Interviewer: The target is a phage tail assembly chaperone from Lentilactobacillus, with this sequence: MAQVNISDFLAENVDSEPATEEVHFKRFKSPFIIKEITNDENDAIQKQATTRHFDKVTRQVVEQTDPAKYAELLVAKSVVQPDLNNAELQKSYGAIAKPTELLKKMLKFSEMNTLSTKVQELSGIGVGLDEVADDVKK

The starting minibinder is: SKAEKRRRIRTWYLFQMGAYDDEIKLVAAKNPGMSKREVRAVVRRKYRRIARRYERLMRLVDAL

Backbone model:
Amino acid sequence: MAQVNISDFLAENVDSEPATEEVHFKRFKSPFIIKEITNDENDAIQKQATTRHFDKVTRQVVEQTDPAKYAELLVAKSVVQPDLNNAELQKSYGAIAKPTELLKKMLKFSEMNTLSTKVQELSGIGVGLDEVADDVKK
Amino acid sequence: SKAEKRRRIRTWYLFQMGAYDDEIKLVAAKNPGMSKREVRAVVRRKYRRIARRYERLMRLVDAL
């Protein structure tokens, strides 16, 4: 078919801006805006949620990733509006500087679950798992 | 690649497992007549299926 032009894939010719999505909650006059998480950001968040320790019984270094911490960090990292580092915003909810804790104070349980679902979808988490199974069957 | 497939599977699994405690609250809220034991059993069954899918997918990738 047509020859593939390598210049179509050069970094300077590719839109590097992350996909974004508005998430509207009735309690807020303005929508939240979330962004797609990059592979580098995901790797950093997984490392942040992982601890390493020496297991005296097995005499091995053990890595343990906290799934709840990972999920909270991923959701907070995805939020670009409101700016969770804004000092006025933090002060209004009790001077909470950690983005994950601030978000928990701002949102009701149902709103946090909605936001988490949208974040998962926008970043494609779980997309293509059936494709893995199909590759094996071929 | 196998490494990329494993990364995708692990990312999905971690995100699902991170929602475990929240799922207990959601099931309880949607089913106010259900006992705490029944709620935990429903959620435990769901997450057992998630864990089995994770293991199965990883075995399939290892077989590639």
């Amino acid at each position: 078919m047509a020859q593939v032009n390598i210049s179509d894939f050069l970094a300077e010719n590719v839109d590097s801006e992350p996909a974004t999505e508005e998430v509207h909650f009735k309690r807020f006059k303005s929508p939240f805006i979330i962004k797609e998480i990059t592979n580098d950001e995901n790797d950093a968040i997984q490392k942040q949620a992982t601890t390493r320790h020496f297991d005296k019984v097995t005499r091995q270094v053990v890595e343990q990733t906290d799934p709840a911490k990972y999920a909270e960090l991923l959701v907070a990292k995805s939020v670009v509006q409101p700016d969770l580092n804004n000092a006025e915003l933090q002060k209004s909810y009790g001077a909470i500087a950690k983005p994950t804790e601030l978000l928990k104070k701002m949102l009701k349980f149902s709103e946090m679950n909605t936001l988490s679902t949208k974040v998962q979808e926008l970043s494609g988490i779980g997309v293509g798992l059936d494709e893995v199974a199909d590759d094996v069957k071929k | 690649s196998k490494a990329e497939k494993r990364r995708r599977i692990r990312t999905w699994y971690l995100f699902q497992m991170g929602a475990y405690d929240d799922e207990i609250k959601l099931v309880a809220a949607k089913n106010p007549g259900m006992s705490k034991r029944e709620v935990r059993a429903v959620v435990r069954r769901k997450y057992r299926r998630i864990a089995r899918r994770y293991e199965r997918l990883m075995r399939l990738v290892d077989a590639l």

Designer: Every structure and every effect on binding discussed here is a computational prediction rather than a measurement.

Interviewer: What do the binder substitutions L14V and L60E do in the first trial?

Designer: Together they are predicted to impair binding severely. L14, on the binder's first helix, rests against target Q46, T65 and Y70, while L60, on the second, meets target A133 and V136. Valine shortens one hydrophobic side chain and glutamate puts a charge in place of the other. The variant cannot be placed reliably on the target, and either change could be responsible. The starting design remains the incumbent.

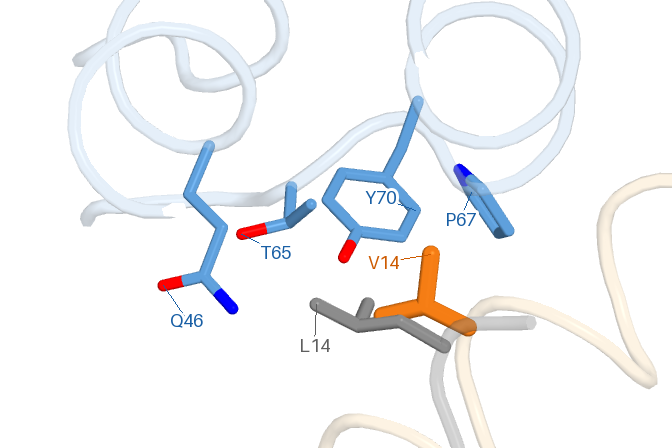
Binder substitution L14V, with the old side chain in gray, the new one in orange and target Q46, T65, P67 and Y70 in blue. Only one of the repeated predictions is pictured each time, with dashes for its possible hydrogen bonds; the text follows the consensus of the predictions, so the two can differ.

Interviewer: How about R10I, on the first helix?

Designer: Predicted affinity is lower. Both arginine and isoleucine only graze target Q46, so the local contacts don't explain it. Elsewhere, binder F15 loses target Y70 and binder L26 loses target F109, which may reflect a shift in how the helix sits.

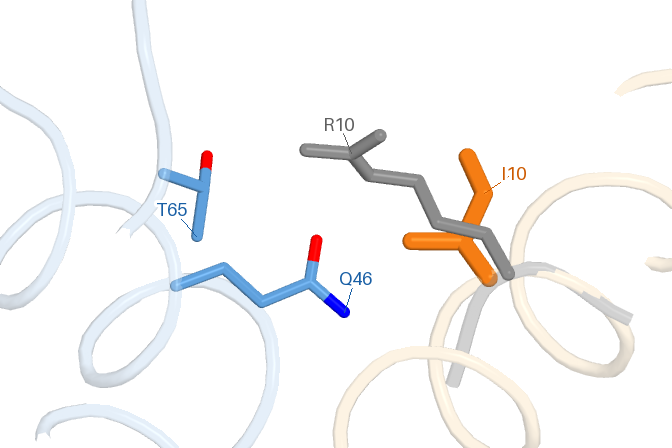
Binder R10I beside target Q46 and T65.

Interviewer: What happens with L14Y and L57F together?

Designer: That variant is predicted to bind far more weakly, with no dependable bound structure. Aromatic rings replace leucines that lie against target Q46, T65 and Y70 in one case and target L129 in the other. Crowding is plausible, though I can't say at which site.

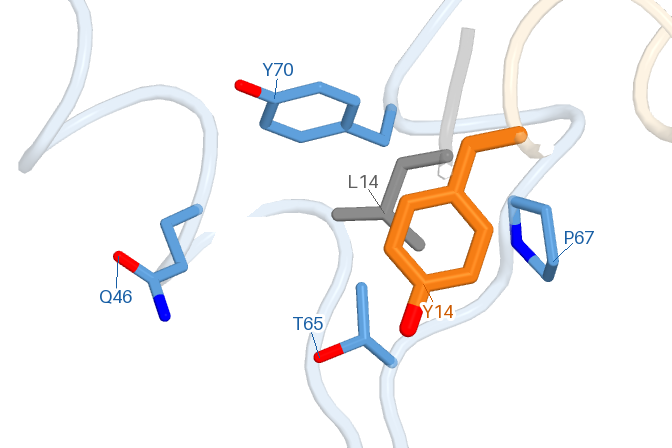
Binder L14Y among target Q46, T65, P67 and Y70.

Interviewer: Suppose the first helix takes K5Y, W12F, D22M and K25E.

Designer: The set is expected to hurt. Y5 trades a salt bridge to target D135 for a hydrogen bond and adds target V136. F12 still meets target G126 and L129, with a smaller ring, and E25 stays on target F109 despite its reversed charge. M22 extends from target F109 to M112 and N113. The added contacts don't bring a net gain, and no single substitution can be blamed.

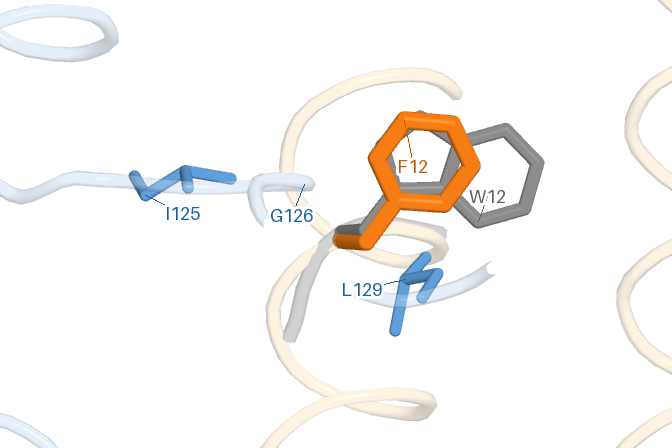
Binder W12F next to target I125, G126 and L129.

Interviewer: And R10Y with G18V?

Designer: They are predicted to destabilize the complex greatly, leaving no clear binding arrangement. Binder G18, in the first helix, lies just within reach of target P67, A68 and A71. Glycine may allow a close approach that valine blocks, although the tyrosine near target Q46 could also contribute.

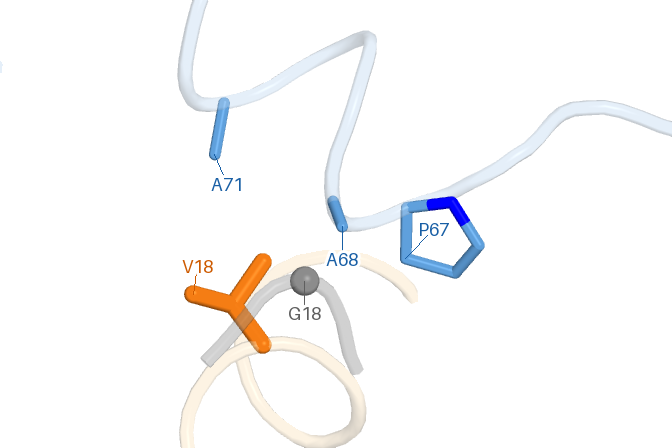
Binder G18V facing target P67, A68 and A71.

Interviewer: What about pairing Q16I with D22M?

Designer: This pair is predicted to improve binding, and both enter the incumbent. I16 gives up a hydrogen bond to target Q120 and finds no lasting partner. Where D22 meets only target F109, M22 also reaches M112 and N113. A flexible, nonpolar side chain plausibly suits that partly hydrophobic patch better than a carboxylate. Still, D22M also appears in the unfavorable fourth trial, and neither substitution is isolated here.

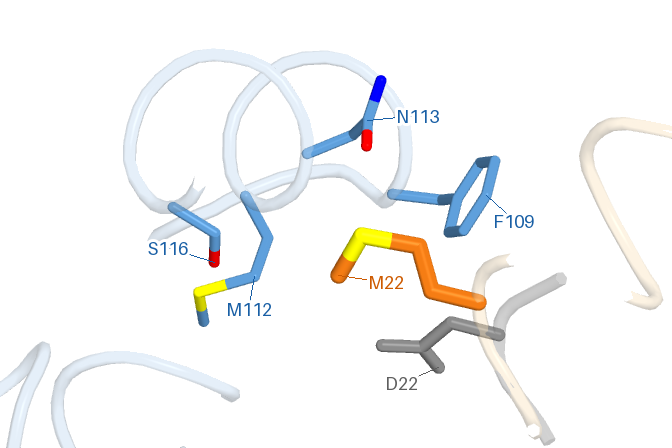
Binder D22M with target F109, M112, N113 and S116.

Interviewer: What does F15H do on its own?

Designer: Predicted affinity is much lower, and the binder has no well-defined placement. F15 projects from the first helix into a largely hydrophobic pocket formed by target Y70, A71, L74, V75, S116, Q120 and I125. Histidine is smaller and more polar, so it probably fills that space poorly and costs more to take out of water.

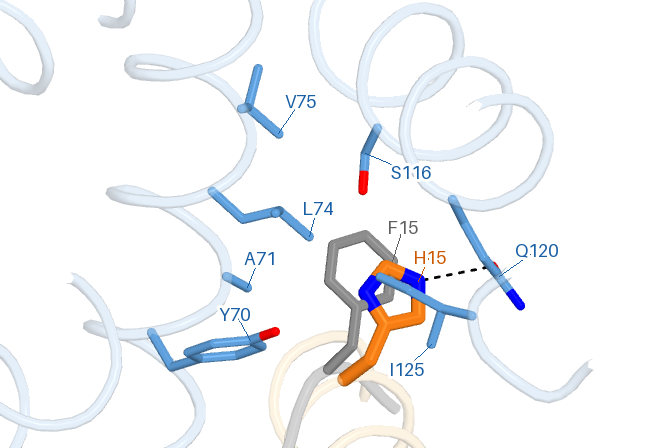
Binder F15H amid target Y70, A71, L74, V75, S116, Q120 and I125.

Interviewer: Over on the second helix, how does R53L fare?

Designer: It is expected to hurt badly. R53 lies along target L129 and forms a salt bridge with target D130, whereas leucine holds neither. Binder L64 also loses target V136. The likely explanation is that leucine lacks both the reach and the charge to secure this helix.

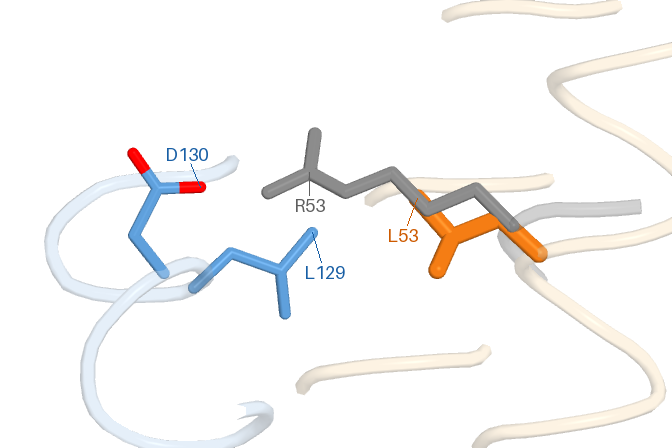
Binder R53L near target L129 and D130.

Interviewer: And F15W?

Designer: The variant is predicted to bind more tightly, so W15 joins I16 and M22 in the incumbent. Tryptophan loses target Y70 but keeps the rest of the pocket and adds a hydrogen bond to target Q120. Taken with histidine, this suggests the pocket favors a large, mostly nonpolar ring, and that an ability to hydrogen-bond is not enough alone.

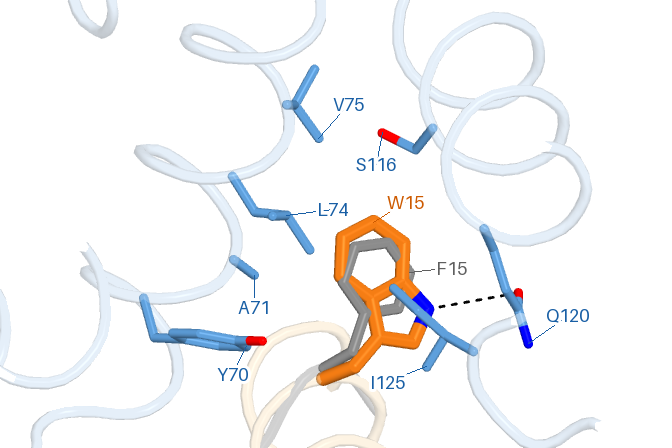
Binder F15W amid target Y70, A71, L74, V75, S116, Q120 and I125.

Interviewer: What comes of L60K and L64Q, toward the binder's C-terminus?

Designer: Predicted affinity is about the same, so the incumbent stands. Both leucines touch target V136 in the incumbent. K60 instead meets target A133 and forms a salt bridge with D134, while Q64, in the terminal loop, hydrogen-bonds to the backbone of that same alanine. Binder R53 loses target L129. The polar gains seem to offset the lost packing.

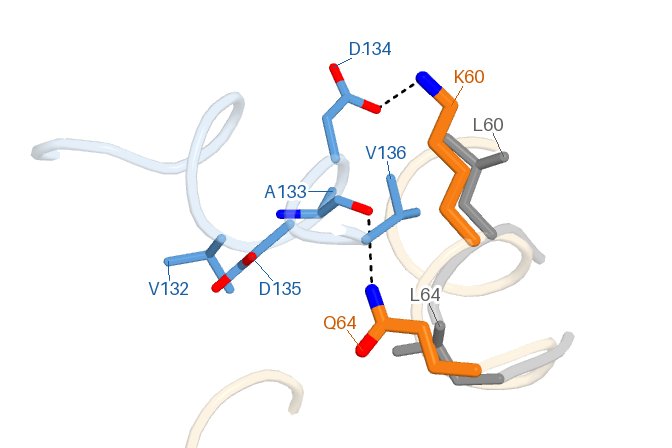
Binder L60K and L64Q alongside target V132 through V136.

Interviewer: Take R7E, L26V, L60I and V61R as a group.

Designer: They are predicted to impair binding sharply, and no trustworthy complex emerges. E7 puts a negative charge where arginine pairs with target D43. V26 shortens a side chain that reaches target F109 and N113, I60 changes the shape against target V136, and R61 brings charge near target V132 and V136. Any of these could contribute.

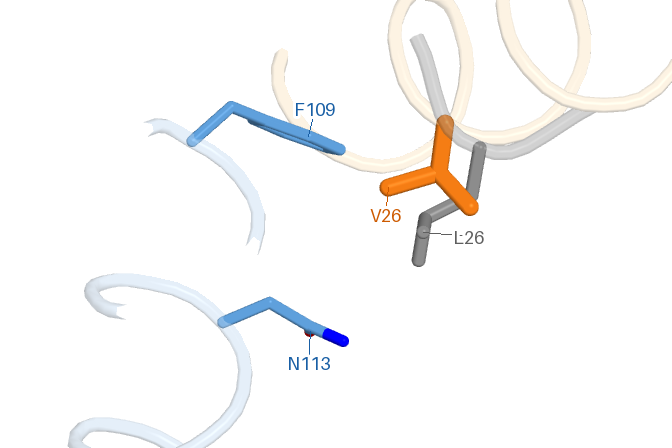
Binder L26V near target F109 and N113, with the variant superimposed on the earlier design's pose.

Interviewer: What does L60K do by itself?

Designer: It is expected to make little difference and isn't kept. Lysine again exchanges target V136 for A133 and the D134 salt bridge. Binder R8 picks up target V132 and binder V61 picks up target A133, while binder R53 loses target L129. Position 60 apparently tolerates either hydrophobic packing or a charge pair.

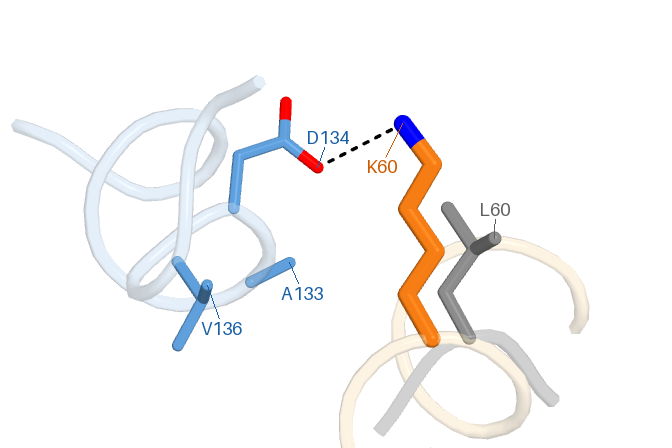
Binder L60K beside target A133, D134 and V136.

Interviewer: How does G18T turn out?

Designer: It is predicted to destabilize the complex severely, with no reliable fit to the target. This time the glycine substitution stands alone. Threonine branches close to the backbone, as valine does, and I infer that target P67, A68 and A71 leave no room for it. A residue with hardly any contact can matter because it is small.

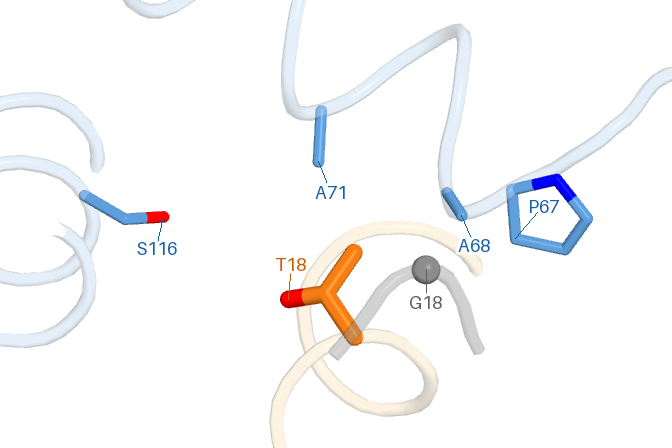
Binder G18T facing target P67, A68, A71 and S116.

Interviewer: What about R7K, T11I, R53K and L60E together?

Designer: Predicted affinity is far lower. The lysines keep the salt bridges to target D43 and D130 but lose arginine's packing against target N39 and L129. I11 touches target N42 and I125 but cannot make threonine's hydrogen bond to the asparagine. E60 still meets target V136, though nearby target D134 may repel it. Binder L14 gains target P67, but the losses seem to outweigh that, with no single cause separable.

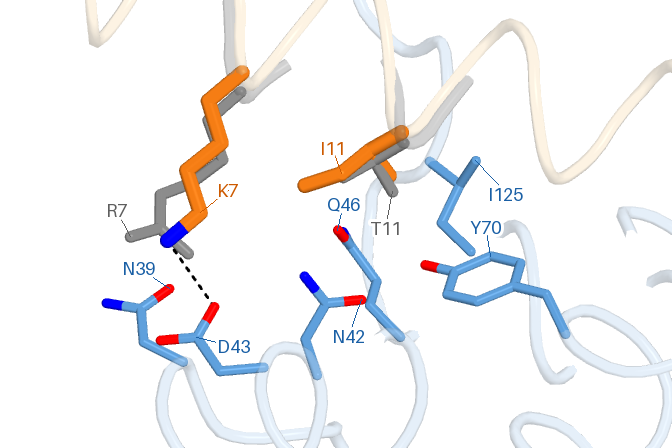
Binder T11I and R7K with target N39, N42, D43, Q46, Y70 and I125.

Interviewer: And R8K, on the first helix?

Designer: Predicted binding is essentially unchanged, and R8 stays. Arginine hydrogen-bonds to the backbone of target V127, while lysine only brushes target V127 and L129. That hydrogen bond appears dispensable.

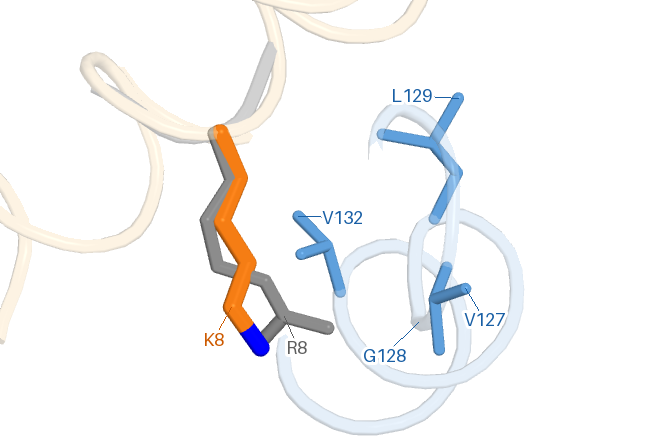
Binder R8K near target V127, G128, L129 and V132.

Interviewer: What is the effect of R7Y?

Designer: It is expected neither to help nor to hurt, so the incumbent keeps R7. Arginine leans on target N39 and forms a salt bridge with D43. Tyrosine lies against that aspartate and hydrogen-bonds to it, to target N42 and to the backbone of target N39. A neutral polar network can apparently stand in for the charge pair.

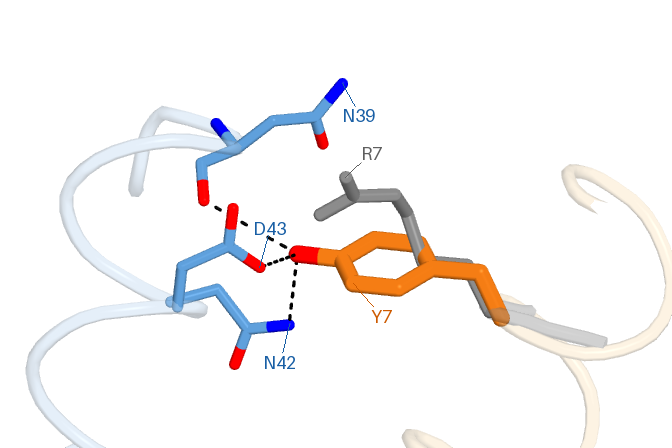
Binder R7Y beside target N39, N42 and D43.

Interviewer: How do R53K and L57N do together?

Designer: The variant is predicted to bind more weakly. K53 keeps the salt bridge to target D130 but loses L129, and N57 has no persistent contact where leucine meets target A133. Thinner nonpolar packing along the second helix may be the cause, but the two effects can't be separated.

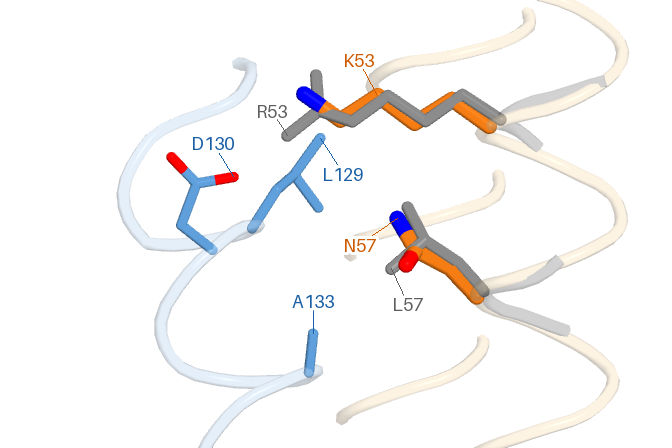
Binder R53K and L57N with target L129, D130 and A133.

Interviewer: What happens with K5P, T11Q, L60K and L64Q?

Designer: The combination is predicted to stabilize the complex and becomes the incumbent. P5, near the start of the first helix where proline is more easily accommodated, keeps target V132 and adds V136. Q11 retains threonine's contacts with target N42 and I125, and its longer side chain also hydrogen-bonds to target Y70. K60 leaves target V136 for A133 and a salt bridge with D134, while Q64 lies against target V136 and K137. Because L60K with L64Q is neutral in an earlier trial, P5 or Q11 probably contributes, perhaps in concert with them.

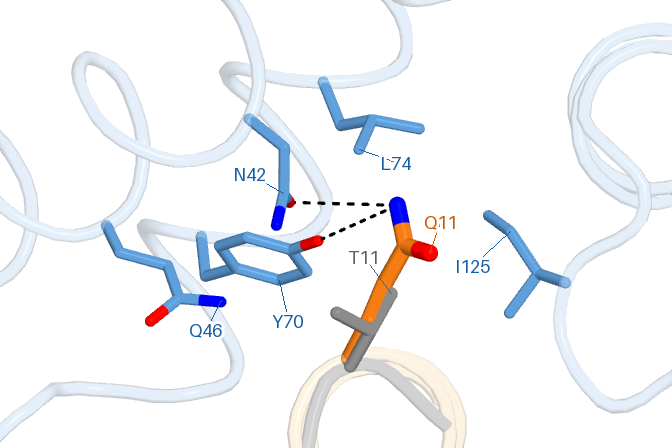
Binder T11Q among target N42, Q46, Y70, L74 and I125.

Interviewer: And L26E, on the first helix?

Designer: It is predicted to impair binding, so L26 stays. Leucine covers target F109 and N113, whereas glutamate settles on neither, and binder M22 also loses target M112. A carboxylate seems a poor replacement for nonpolar packing at this spot.

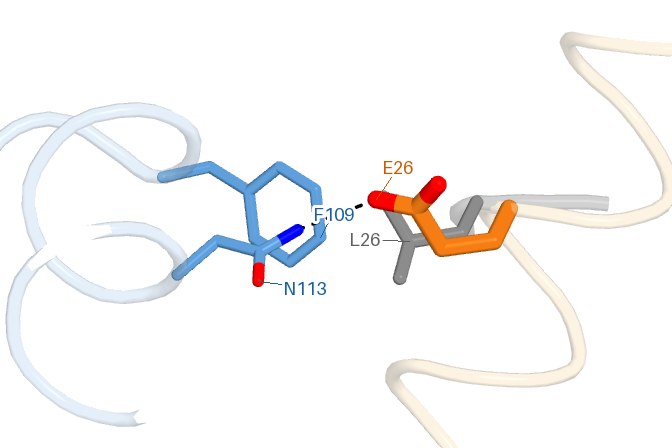
Binder L26E next to target F109 and N113.

Interviewer: Which design is best overall?

Designer: The incumbent carrying K5P, T11Q, F15W, Q16I, D22M, L60K and L64Q. It is predicted to bind far more tightly than the starting design, and its interface is modelled with confidence. Its sequence is: SKAEPRRRIRQWYLWIMGAYDMEIKLVAAKNPGMSKREVRAVVRRKYRRIARRYERLMRKVDAQ

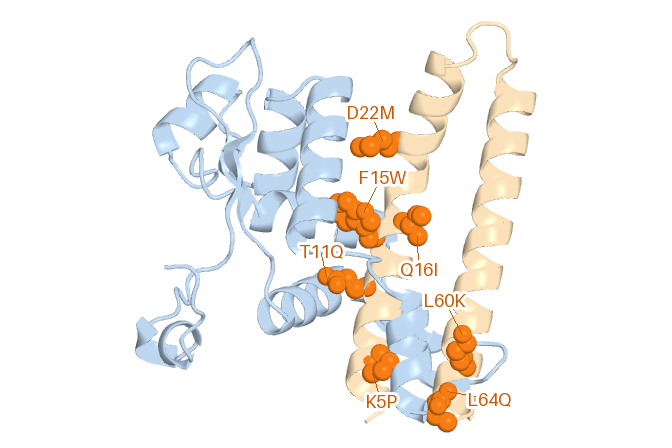
The whole final complex, with the target in pale blue, the binder in pale orange and side chains that differ from the start as orange spheres.

Interviewer: So what does this target want from a binder?

Designer: The predictions favor a large aromatic at binder position 15, with tryptophan the best of those tried, in the pocket around target L74, V75 and I125. They also favor glycine at 18, arginine over isoleucine at 10, leucine at 26 against target F109, and arginine at 53 opposite target D130.

On weaker evidence, from combined substitutions, they favor leucines at binder positions 14 and 57, methionine at 22 together with isoleucine at 16, and a hydrogen-bonding glutamine at 11 together with proline at 5. Positions 7, 8, 60 and 64 accept some polar alternatives.

They disfavor a branched side chain at 18, a small polar ring at 15, an acid at 26 and a shorter, uncharged residue at 53. Glutamate at 60 also deserves caution, since it appears only in combinations predicted to bind much more weakly.